The binder covered a patch of a SnoaL-like protein from Pseudomonadota where the side of a helix, short stretches of strand and several loops came together. This surface mixed aliphatic and aromatic side chains with polar groups and accessible backbone. All structures and binding effects described here are computed predictions, and none should be taken as an experimental result.

Target sequence: MTATIQELWTIYADAWRDVSPEERQRLLDACLVDDVTFTSPDNNDQGIANFIPVLEKFQKTFPGAYFETTDLIVQNNQSLATWAMTDRAGTVLLNGHSYARYGEQGRIVHLAGFWQV

Starting binder, an 82-residue miniprotein: MSYKEKVKKFIDEFKSAGGDEEKKKELLESVDALFGDEGNNNPSILSVKLQAKYIYNSHKKGVEGFDKEAALEQLEDIHESL

Co-folded model of the target and the binder:
Amino acid sequence: MTATIQELWTIYADAWRDVSPEERQRLLDACLVDDVTFTSPDNNDQGIANFIPVLEKFQKTFPGAYFETTDLIVQNNQSLATWAMTDRAGTVLLNGHSYARYGEQGRIVHLAGFWQV
Amino acid sequence: MSYKEKVKKFIDEFKSAGGDEEKKKELLESVDALFGDEGNNNPSILSVKLQAKYIYNSHKKGVEGFDKEAALEQLEDIHESL
């Protein structure tokens, strides 16, 4: 069974939500390769195990916040998302962009986030 | 003044404003000027700006369950890392 890039990106965005550790692990395993690389203004690291603390810190910092994808361009096993980091009250705190590259198995192998405050 | 000193000053002023919404708005509006364009290339300063925006908006809207003390603690953690 093969998920589309749109489906994988949705699963990834959901992993940032206030979910249980078990559900977060399940979501990340479904959309990321184990040795995924990720970079952003705040991070430059590798591995799902190293990414989980980043997602946990996001929820500690902004309880109930989430990322709403407002646009997704897909081409050649790559995607460029535009997103709105939104708090639990519906206030957009930050807009940004994320590039993702998808591997031969379909899952995300690299993530790069770009934003300014 | 160093980024660490600027962040400490901002935290202190933000705490001392208490419920003074106009003072907090002025502090938030000044944050870009306080750190300049060079601050945008410093991930800790980006985090300070974002946390300040989050605290201000959550307080202004009266968001139920907003924990101001925890949010200020996150800001202090950023300061300590500088």
């Amino acid at each position: 069974m093969t998920a589309t890039i749109q489906e994988l990106w949705t699963i990834y965005a959901d992993a940032w939500r206030d979910v249980s550790p078990e559900e977060r692990q399940r979501l990340l395993d479904a959309c990321l390769v184990d040795d995924v690389t990720f970079t952003s203004p705040d991070n430059n690291d590798q591995g799902i195990a190293n990414f989980i603390p980043v997602l946990e810190k996001f929820q500690k910092t902004f309880p109930g916040a989430y990322f709403e994808t407002t646009d997704l361009i897909v081409q050649n096993n790559q995607s460029l998302a535009t997103w709105a980091m939104t708090d639990r009250a519906g206030t957009v705190l930050l807009n940004g962009h994320s590039y993702a590259r998808y591997g031969e198995q379909g899952r995300i192998v690299h993530l790069a986030g770009f934003w300014q405050v | 003044m160093s980024y660490k000193e600027k962040v400490k000053k901002f935290i202190d002023e933000f705490k001392s404003a208490g419920g003074d919404e106009e003072k907090k708005k002025e502090l938030l509006e000044s944050v870009d000027a306080l750190f300049g364009d060079e601050g945008n290339n410093n991930p800790s300063i980006l985090s300070v700006k974002l946390q300040a925006k989050y605290i201000y908006n959550s307080h202004k809207k009266g968001v139920e369950g907003f924990d101001k003390e925890a949010a200020l603690e996150q800001l202090e953690d950023i300061h300590e890392s500088l």

In the starting model, the binder met the target mainly through its fourth helix, which carried Leu46, Leu50, Lys53, Tyr54, Asn57 and Lys61. Val63 and Glu64 in the following loop and Gln74 in the fifth helix extended the interface. Each mutant was made from, and compared with, the current lead, which at first was this starting design.

## Mutant 1: L50I and K53F

L50I and K53F together had a large negative predicted effect. The binder's Leu50 had rested against the target's Phe62, Met85, Leu93, Leu94 and Val117, while Lys53 had hydrogen-bonded to the backbone of target Leu93. The mutant could not be placed reliably. Phenylalanine cannot donate that bond and isoleucine branches closer to the backbone, so either change could have been responsible.

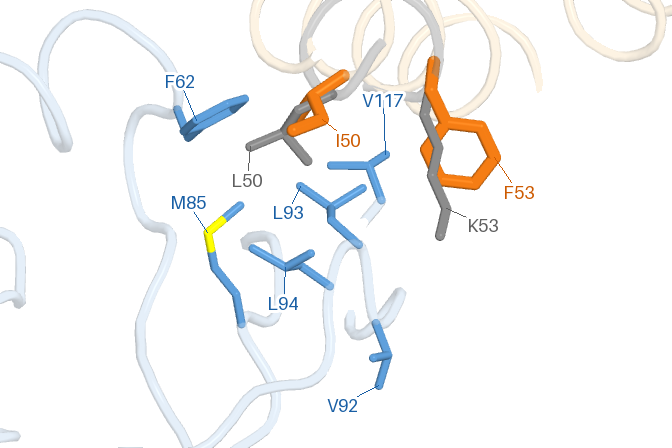
L50I and K53F laid onto the earlier design's pose near target Phe62, Leu93 and Leu94, with old side chains gray, new ones orange and target residues blue. Only one of the repeated predictions is pictured each time, with dashes for its possible hydrogen bonds; some don't hold up in repeat predictions, and the text doesn't count them.

## Mutant 2: S47K and E64N

For S47K with E64N, the predicted effect was strongly negative. The binder's Ser47 had only grazed target Asp42, and Glu64 had made a backbone hydrogen bond with target Arg88. No dependable binding mode remained. Both changes made the binder more positive, but these sparse contacts did not explain the loss.

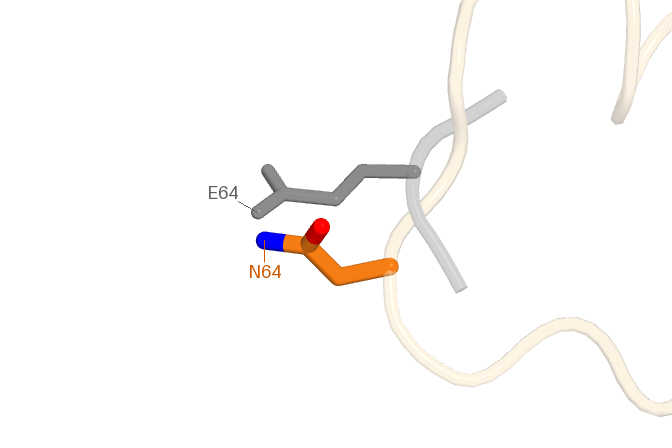
E64N, with no target residue near enough to be drawn.

## Mutant 3: K61N

The predicted effect of K61N was neutral, and the change was not kept. Near the end of the fourth helix, asparagine hydrogen-bonded to target Thr91 just as lysine had. This suggested that a neutral polar group could serve here as well as a charged one.

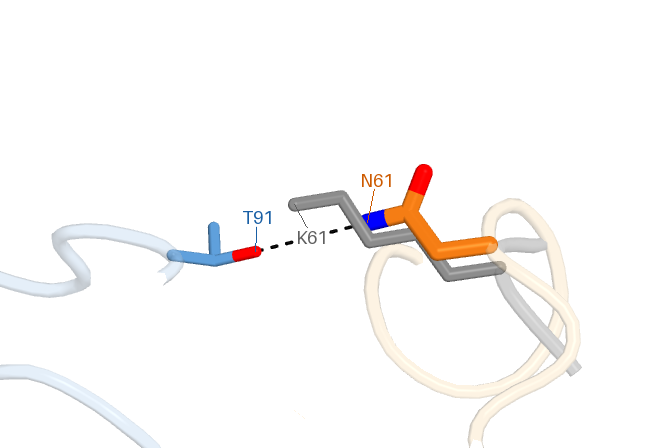
K61N beside target Thr91.

## Mutant 4: L46V and Y54H

Combining L46V with Y54H gave a negative predicted effect. The binder's Leu46 had touched target Val117, and Tyr54 had lain against target Phe62 and Leu93, whereas the mutant's position was uncertain. Both replacements were smaller, and histidine is more polar, so poorer coverage of the hydrophobic surface was a plausible cause.

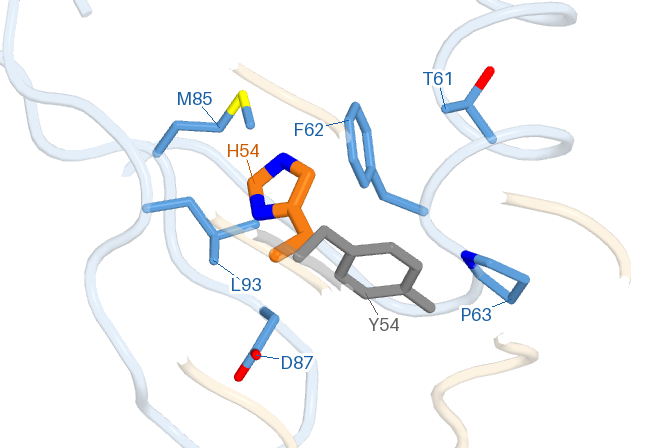
Y54H laid onto the earlier design's pose near target Phe62, Asp87 and Leu93.

## Mutant 5: L50V

L50V had a large positive predicted effect and became the current lead. Valine kept leucine's contacts with target Phe62, Leu93 and Leu94 but no longer reached Met85 or Val117. Elsewhere, the binder's Leu46 gained packing against target Trp115 and Gln116, Lys53 gained a hydrogen bond to the backbone of target Val92, and Val63 left target Ala89. The shorter side chain probably let the helix settle differently, to the benefit of its neighbors.

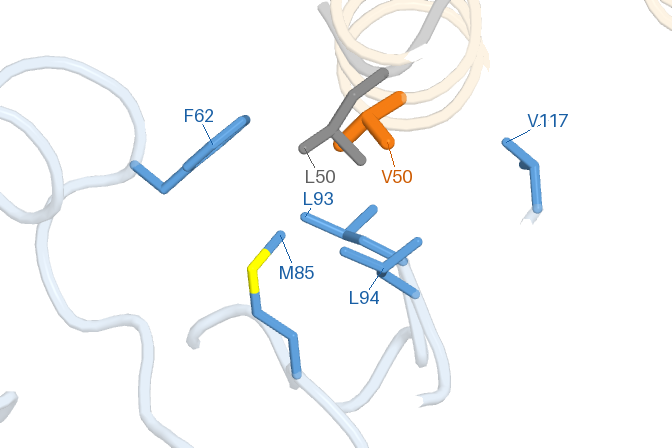
L50V among target Phe62, Met85, Leu93, Leu94 and Val117.

## Mutant 6: Y54F

With Y54F, the predicted effect was negative. Phenylalanine lay against target Phe62, Asp87 and Leu93, as the binder's tyrosine had in the current lead. The missing hydroxyl may have suited the polar surroundings of Asp87, although the unchanged contacts did not establish this.

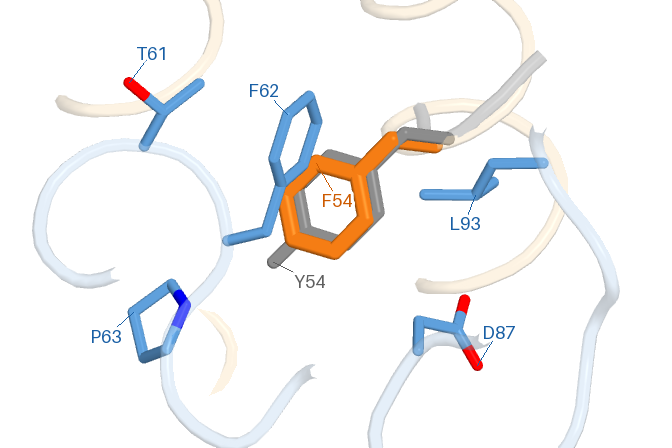
Y54F beside target Phe62, Asp87 and Leu93.

## Mutant 7: L46S

The single change L46S produced a strongly negative predicted effect. In this lead, the binder's Leu46 spanned target Leu94, Trp115, Gln116 and Val117, while serine retained only Val117. A small polar residue probably could not replace leucine's broad packing in this particular arrangement.

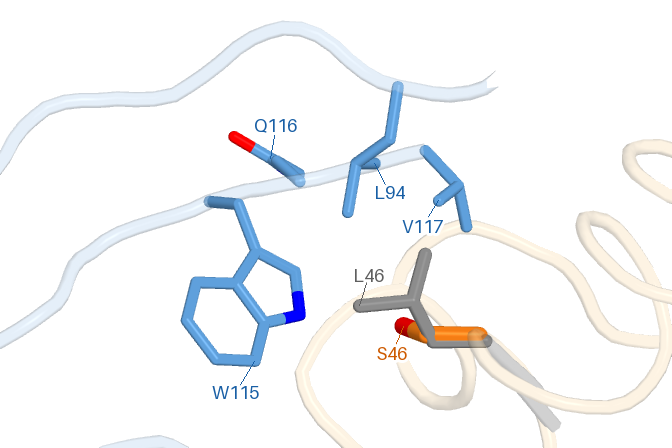
L46S near target Leu94, Trp115, Gln116 and Val117.

## Mutant 8: L46S and K61E

When L46S was paired with K61E, the predicted effect was again negative and large. The changes removed the binder's leucine beside target Trp115 and reversed the charge of the residue bonded to target Thr91. The model no longer settled on a clear complex. Since L46S alone had already been costly in this lead, the share due to K61E was unknown.

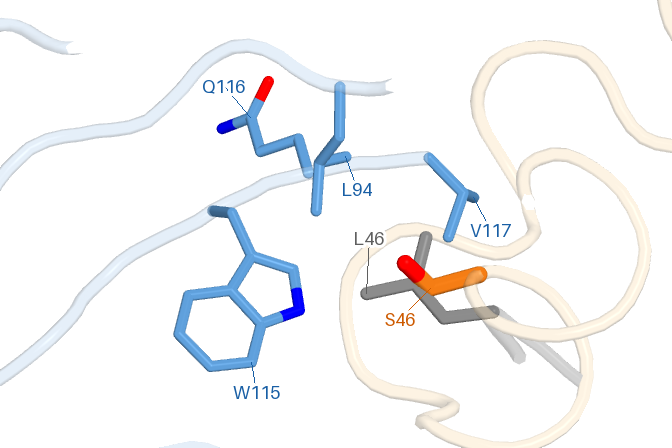
L46S near target Leu94, Trp115, Gln116 and Val117.

## Mutant 9: N57H and H59M

N57H and H59M yielded a positive predicted effect, and both passed into the current lead. The binder's His57 leaned on target Thr91 as asparagine had, perhaps offering a broader face with its ring. Binder position 59 had no lasting target contact as either histidine or methionine, though methionine generally favors helices. The contacts did not show which change helped.

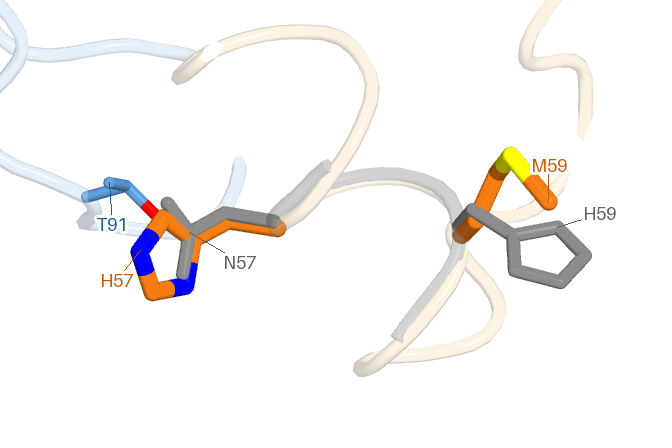
N57H and H59M, shown with target Thr91.

## Mutant 10: Q74H and D77E

The predicted effect of Q74H with D77E was positive, and this mutant became the current lead. On the binder's fifth helix, His74 preserved glutamine's packing against target Thr61. Asp77 had lacked a stable partner, but the longer Glu77 formed a salt bridge with target Lys57. That extra reach was a reasonable explanation, although neither change was tested alone.

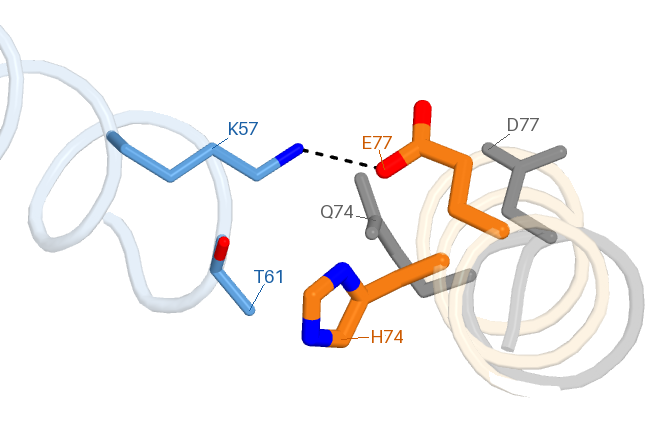
Q74H and D77E opposite target Lys57 and Thr61.

## Mutant 11: V50R and Q51M

V50R together with Q51M had a strongly negative predicted effect. The binder's Val50 had sat against target Phe62 and Leu94, with Gln51 just brushing target Thr61 and Phe62. The mutant had no trustworthy placement. A long, charged arginine probably fitted the hydrophobic patch poorly, but methionine may also have contributed.

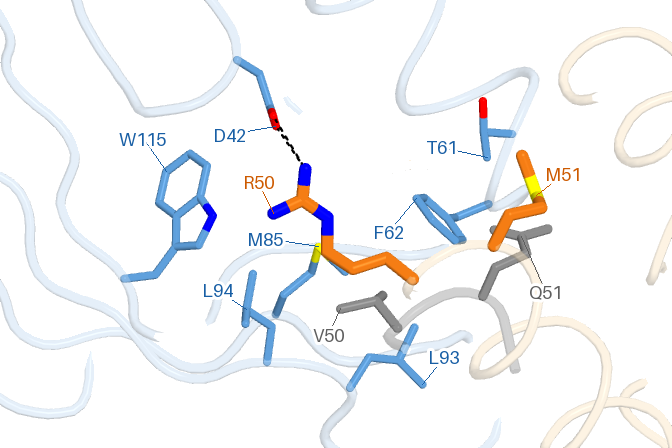
V50R and Q51M near target Thr61, Phe62, Leu93 and Leu94.

## Mutant 12: L46S and V48I

For L46S with V48I, the predicted effect was negative. Serine touched target Val117 in place of leucine's contacts with Trp115 and Gln116. Binder position 48 made no persistent target contact before or after, so the visible difference lay at position 46, though an indirect effect of isoleucine remained possible.

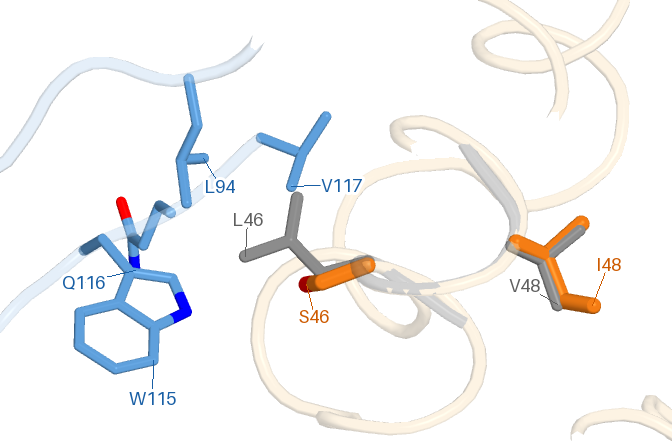
L46S and V48I, shown with target Trp115, Gln116 and Val117.

## Mutant 13: L46S and V50L

A negative predicted effect followed from L46S with V50L. Serine gave up target Trp115 and Gln116 and scarcely reached Val117, while the restored Leu50 again touched target Met85, Leu93 and Val117 as well as Phe62 and Leu94. The binder's Lys53 switched its backbone partner from Val92 back to Leu93, Lys61 lost a hydrogen bond to the backbone of target Ala89, and Glu77 lost its salt bridge. This partial return to the starting arrangement suggested that wider packing at position 50 came at the expense of polar contacts.

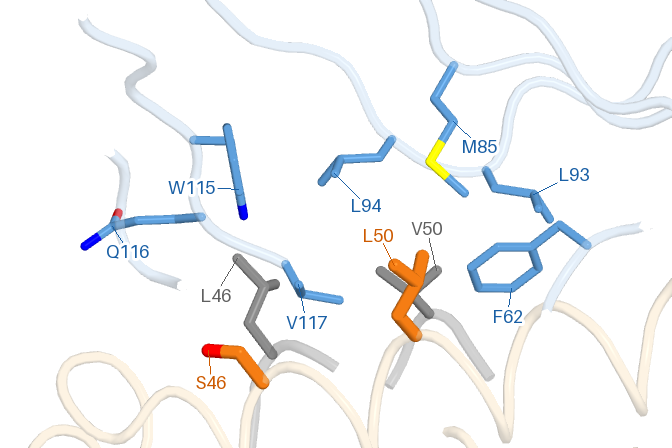
V50L and L46S near target Phe62, Met85, Leu94, Trp115 and Val117.

## Mutant 14: V50E and Q51N

The pair V50E and Q51N had a large negative predicted effect. No convincing complex was found to replace the one in which the binder's Val50 met target Phe62 and Leu94 and Gln51 skimmed target Thr61 and Phe62. Burying a carboxylate among nonpolar groups is usually costly, which made glutamate the likelier cause, though it was not isolated.

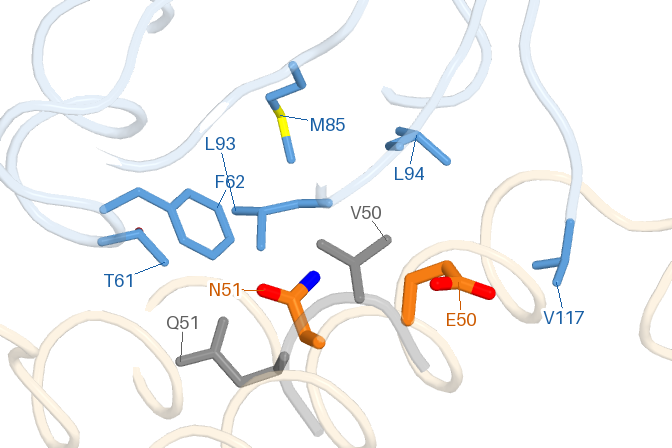
V50E and Q51N near target Thr61, Phe62, Leu93 and Leu94.

## Mutant 15: Q51L

Q51L alone gave a strongly negative predicted effect. Leucine pressed against target Thr61 and Phe62, which glutamine had hardly reached. The binder's His74 also gained packing on target Lys57 and a hydrogen bond to Thr61, while the binder's Lys61 lost its bond to the backbone of target Ala89. The binder may have shifted unfavorably, but the contacts did not account for so large a decline.

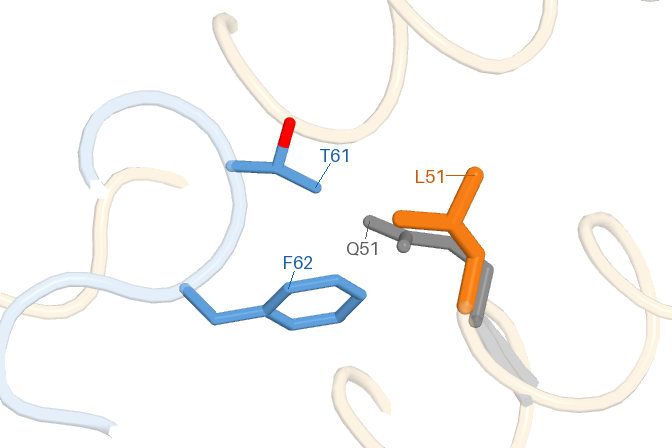
Q51L beside target Thr61 and Phe62.

## Mutant 16: L28I and L46S

The predicted effect was negative for L28I combined with L46S. Position 28, in the binder's second helix, had no regular contact with the target in either form. Serine again exchanged target Trp115 and Gln116 for Val117, and the bridge from binder Glu77 to target Lys57 disappeared. Its loss far from position 46 hinted at a wider rearrangement.

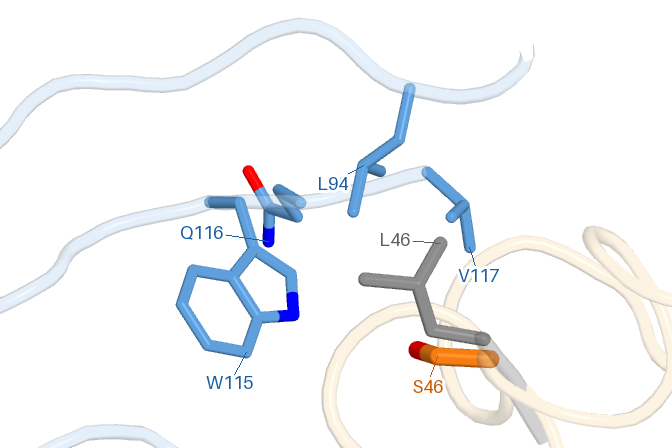
L46S near target Leu94, Trp115, Gln116 and Val117.

## Mutant 17: K53I and H74A

K53I with H74A had a predicted effect that was large and negative. The binder's Lys53 had bonded to the backbone of target Val92 and lain along Leu93, and His74 had rested on target Thr61. The mutant's binding mode was unresolved. Isoleucine lacks the donor and alanine lacks the ring, so both helices may have lost support.

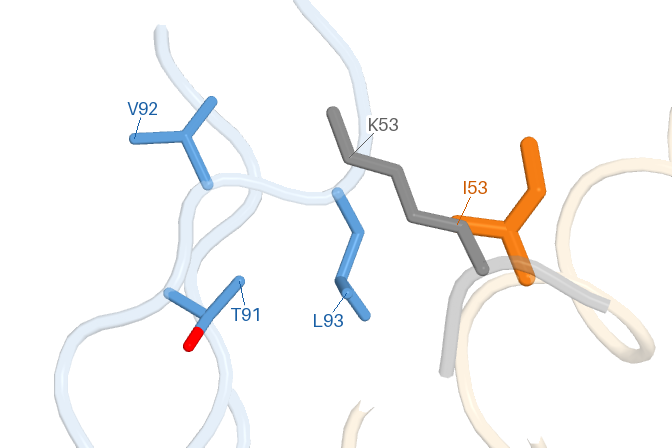
K53I beside target Thr91, Val92 and Leu93.

## Mutant 18: L46S

Made alone in the current lead, L46S had an essentially neutral predicted effect and was not adopted. Serine once more contacted target Val117 instead of Trp115 and Gln116. Unlike in mutant 7, the leucine being replaced did not also reach target Leu94 and Val117, and the changes acquired since may have reduced the binder's reliance on it. The declines in mutants 12, 13 and 16 therefore could not be assigned to L46S alone.

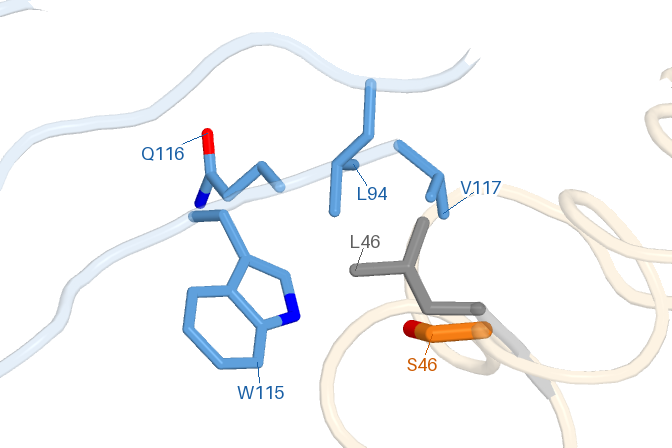
L46S near target Leu94, Trp115, Gln116 and Val117.

## Mutant 19: P43Y

For P43Y, the predicted effect was negative. At the start of the binder's fourth helix, proline had touched target Pro41. Tyrosine kept that contact, added target Asp42 and Trp115, and hydrogen-bonded to Asp42, but binder Glu77 lost its salt bridge with target Lys57. The bulky ring may have tilted the binder, or proline may have better suited the beginning of the helix.

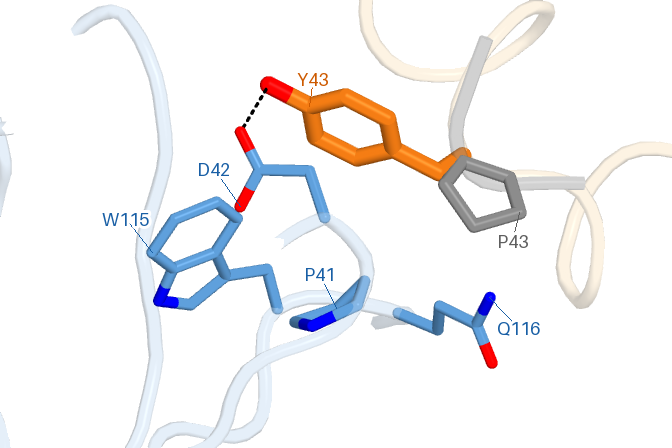
P43Y near target Pro41, Asp42, Trp115 and Gln116.

## The final design and the target's preferences

The best design overall was mutant 10, which carried L50V, N57H, H59M, Q74H and D77E. Their combined predicted effect relative to the start was strongly positive, and the interface was modelled with confidence.

Final sequence: MSYKEKVKKFIDEFKSAGGDEEKKKELLESVDALFGDEGNNNPSILSVKVQAKYIYHSMKKGVEGFDKEAALEHLEEIHESL

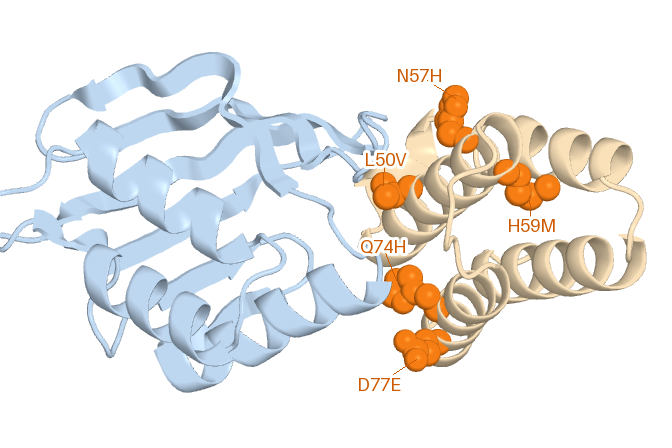
The whole final complex, with the target pale blue, the binder pale orange and side chains that differ from the start as orange spheres.

The predictions favored a compact hydrophobic center, with binder Val50 against target Phe62 and Leu94, and Tyr54, in preference to phenylalanine, against target Phe62, Asp87 and Leu93. Beside it, they favored a long hydrogen-bond donor, Lys53, reaching the backbone of target Val92. Leucine was the safer choice at binder position 46, facing target Trp115 and Gln116, although its importance depended on the rest of the design.

Around this center, the favored binder placed His57 and a polar residue at position 61 against target Thr91, His74 against target Thr61, and Glu77 within reach of target Lys57. The histidines and Glu77 arrived in paired changes, so their individual worth remained uncertain. Glu64 at target Arg88, Pro43 at target Pro41, and Asn40 and Asn41 at target Val117 and Gln116 completed the rim.

The predictions argued against leucine at binder position 51 and tyrosine at 43 and, on the evidence of paired changes only, against a charge at 50 or a nonpolar residue at 53. Added contact was not enough in itself: the models favored side chains small enough to let the surrounding hydrogen bonds and salt bridge form together.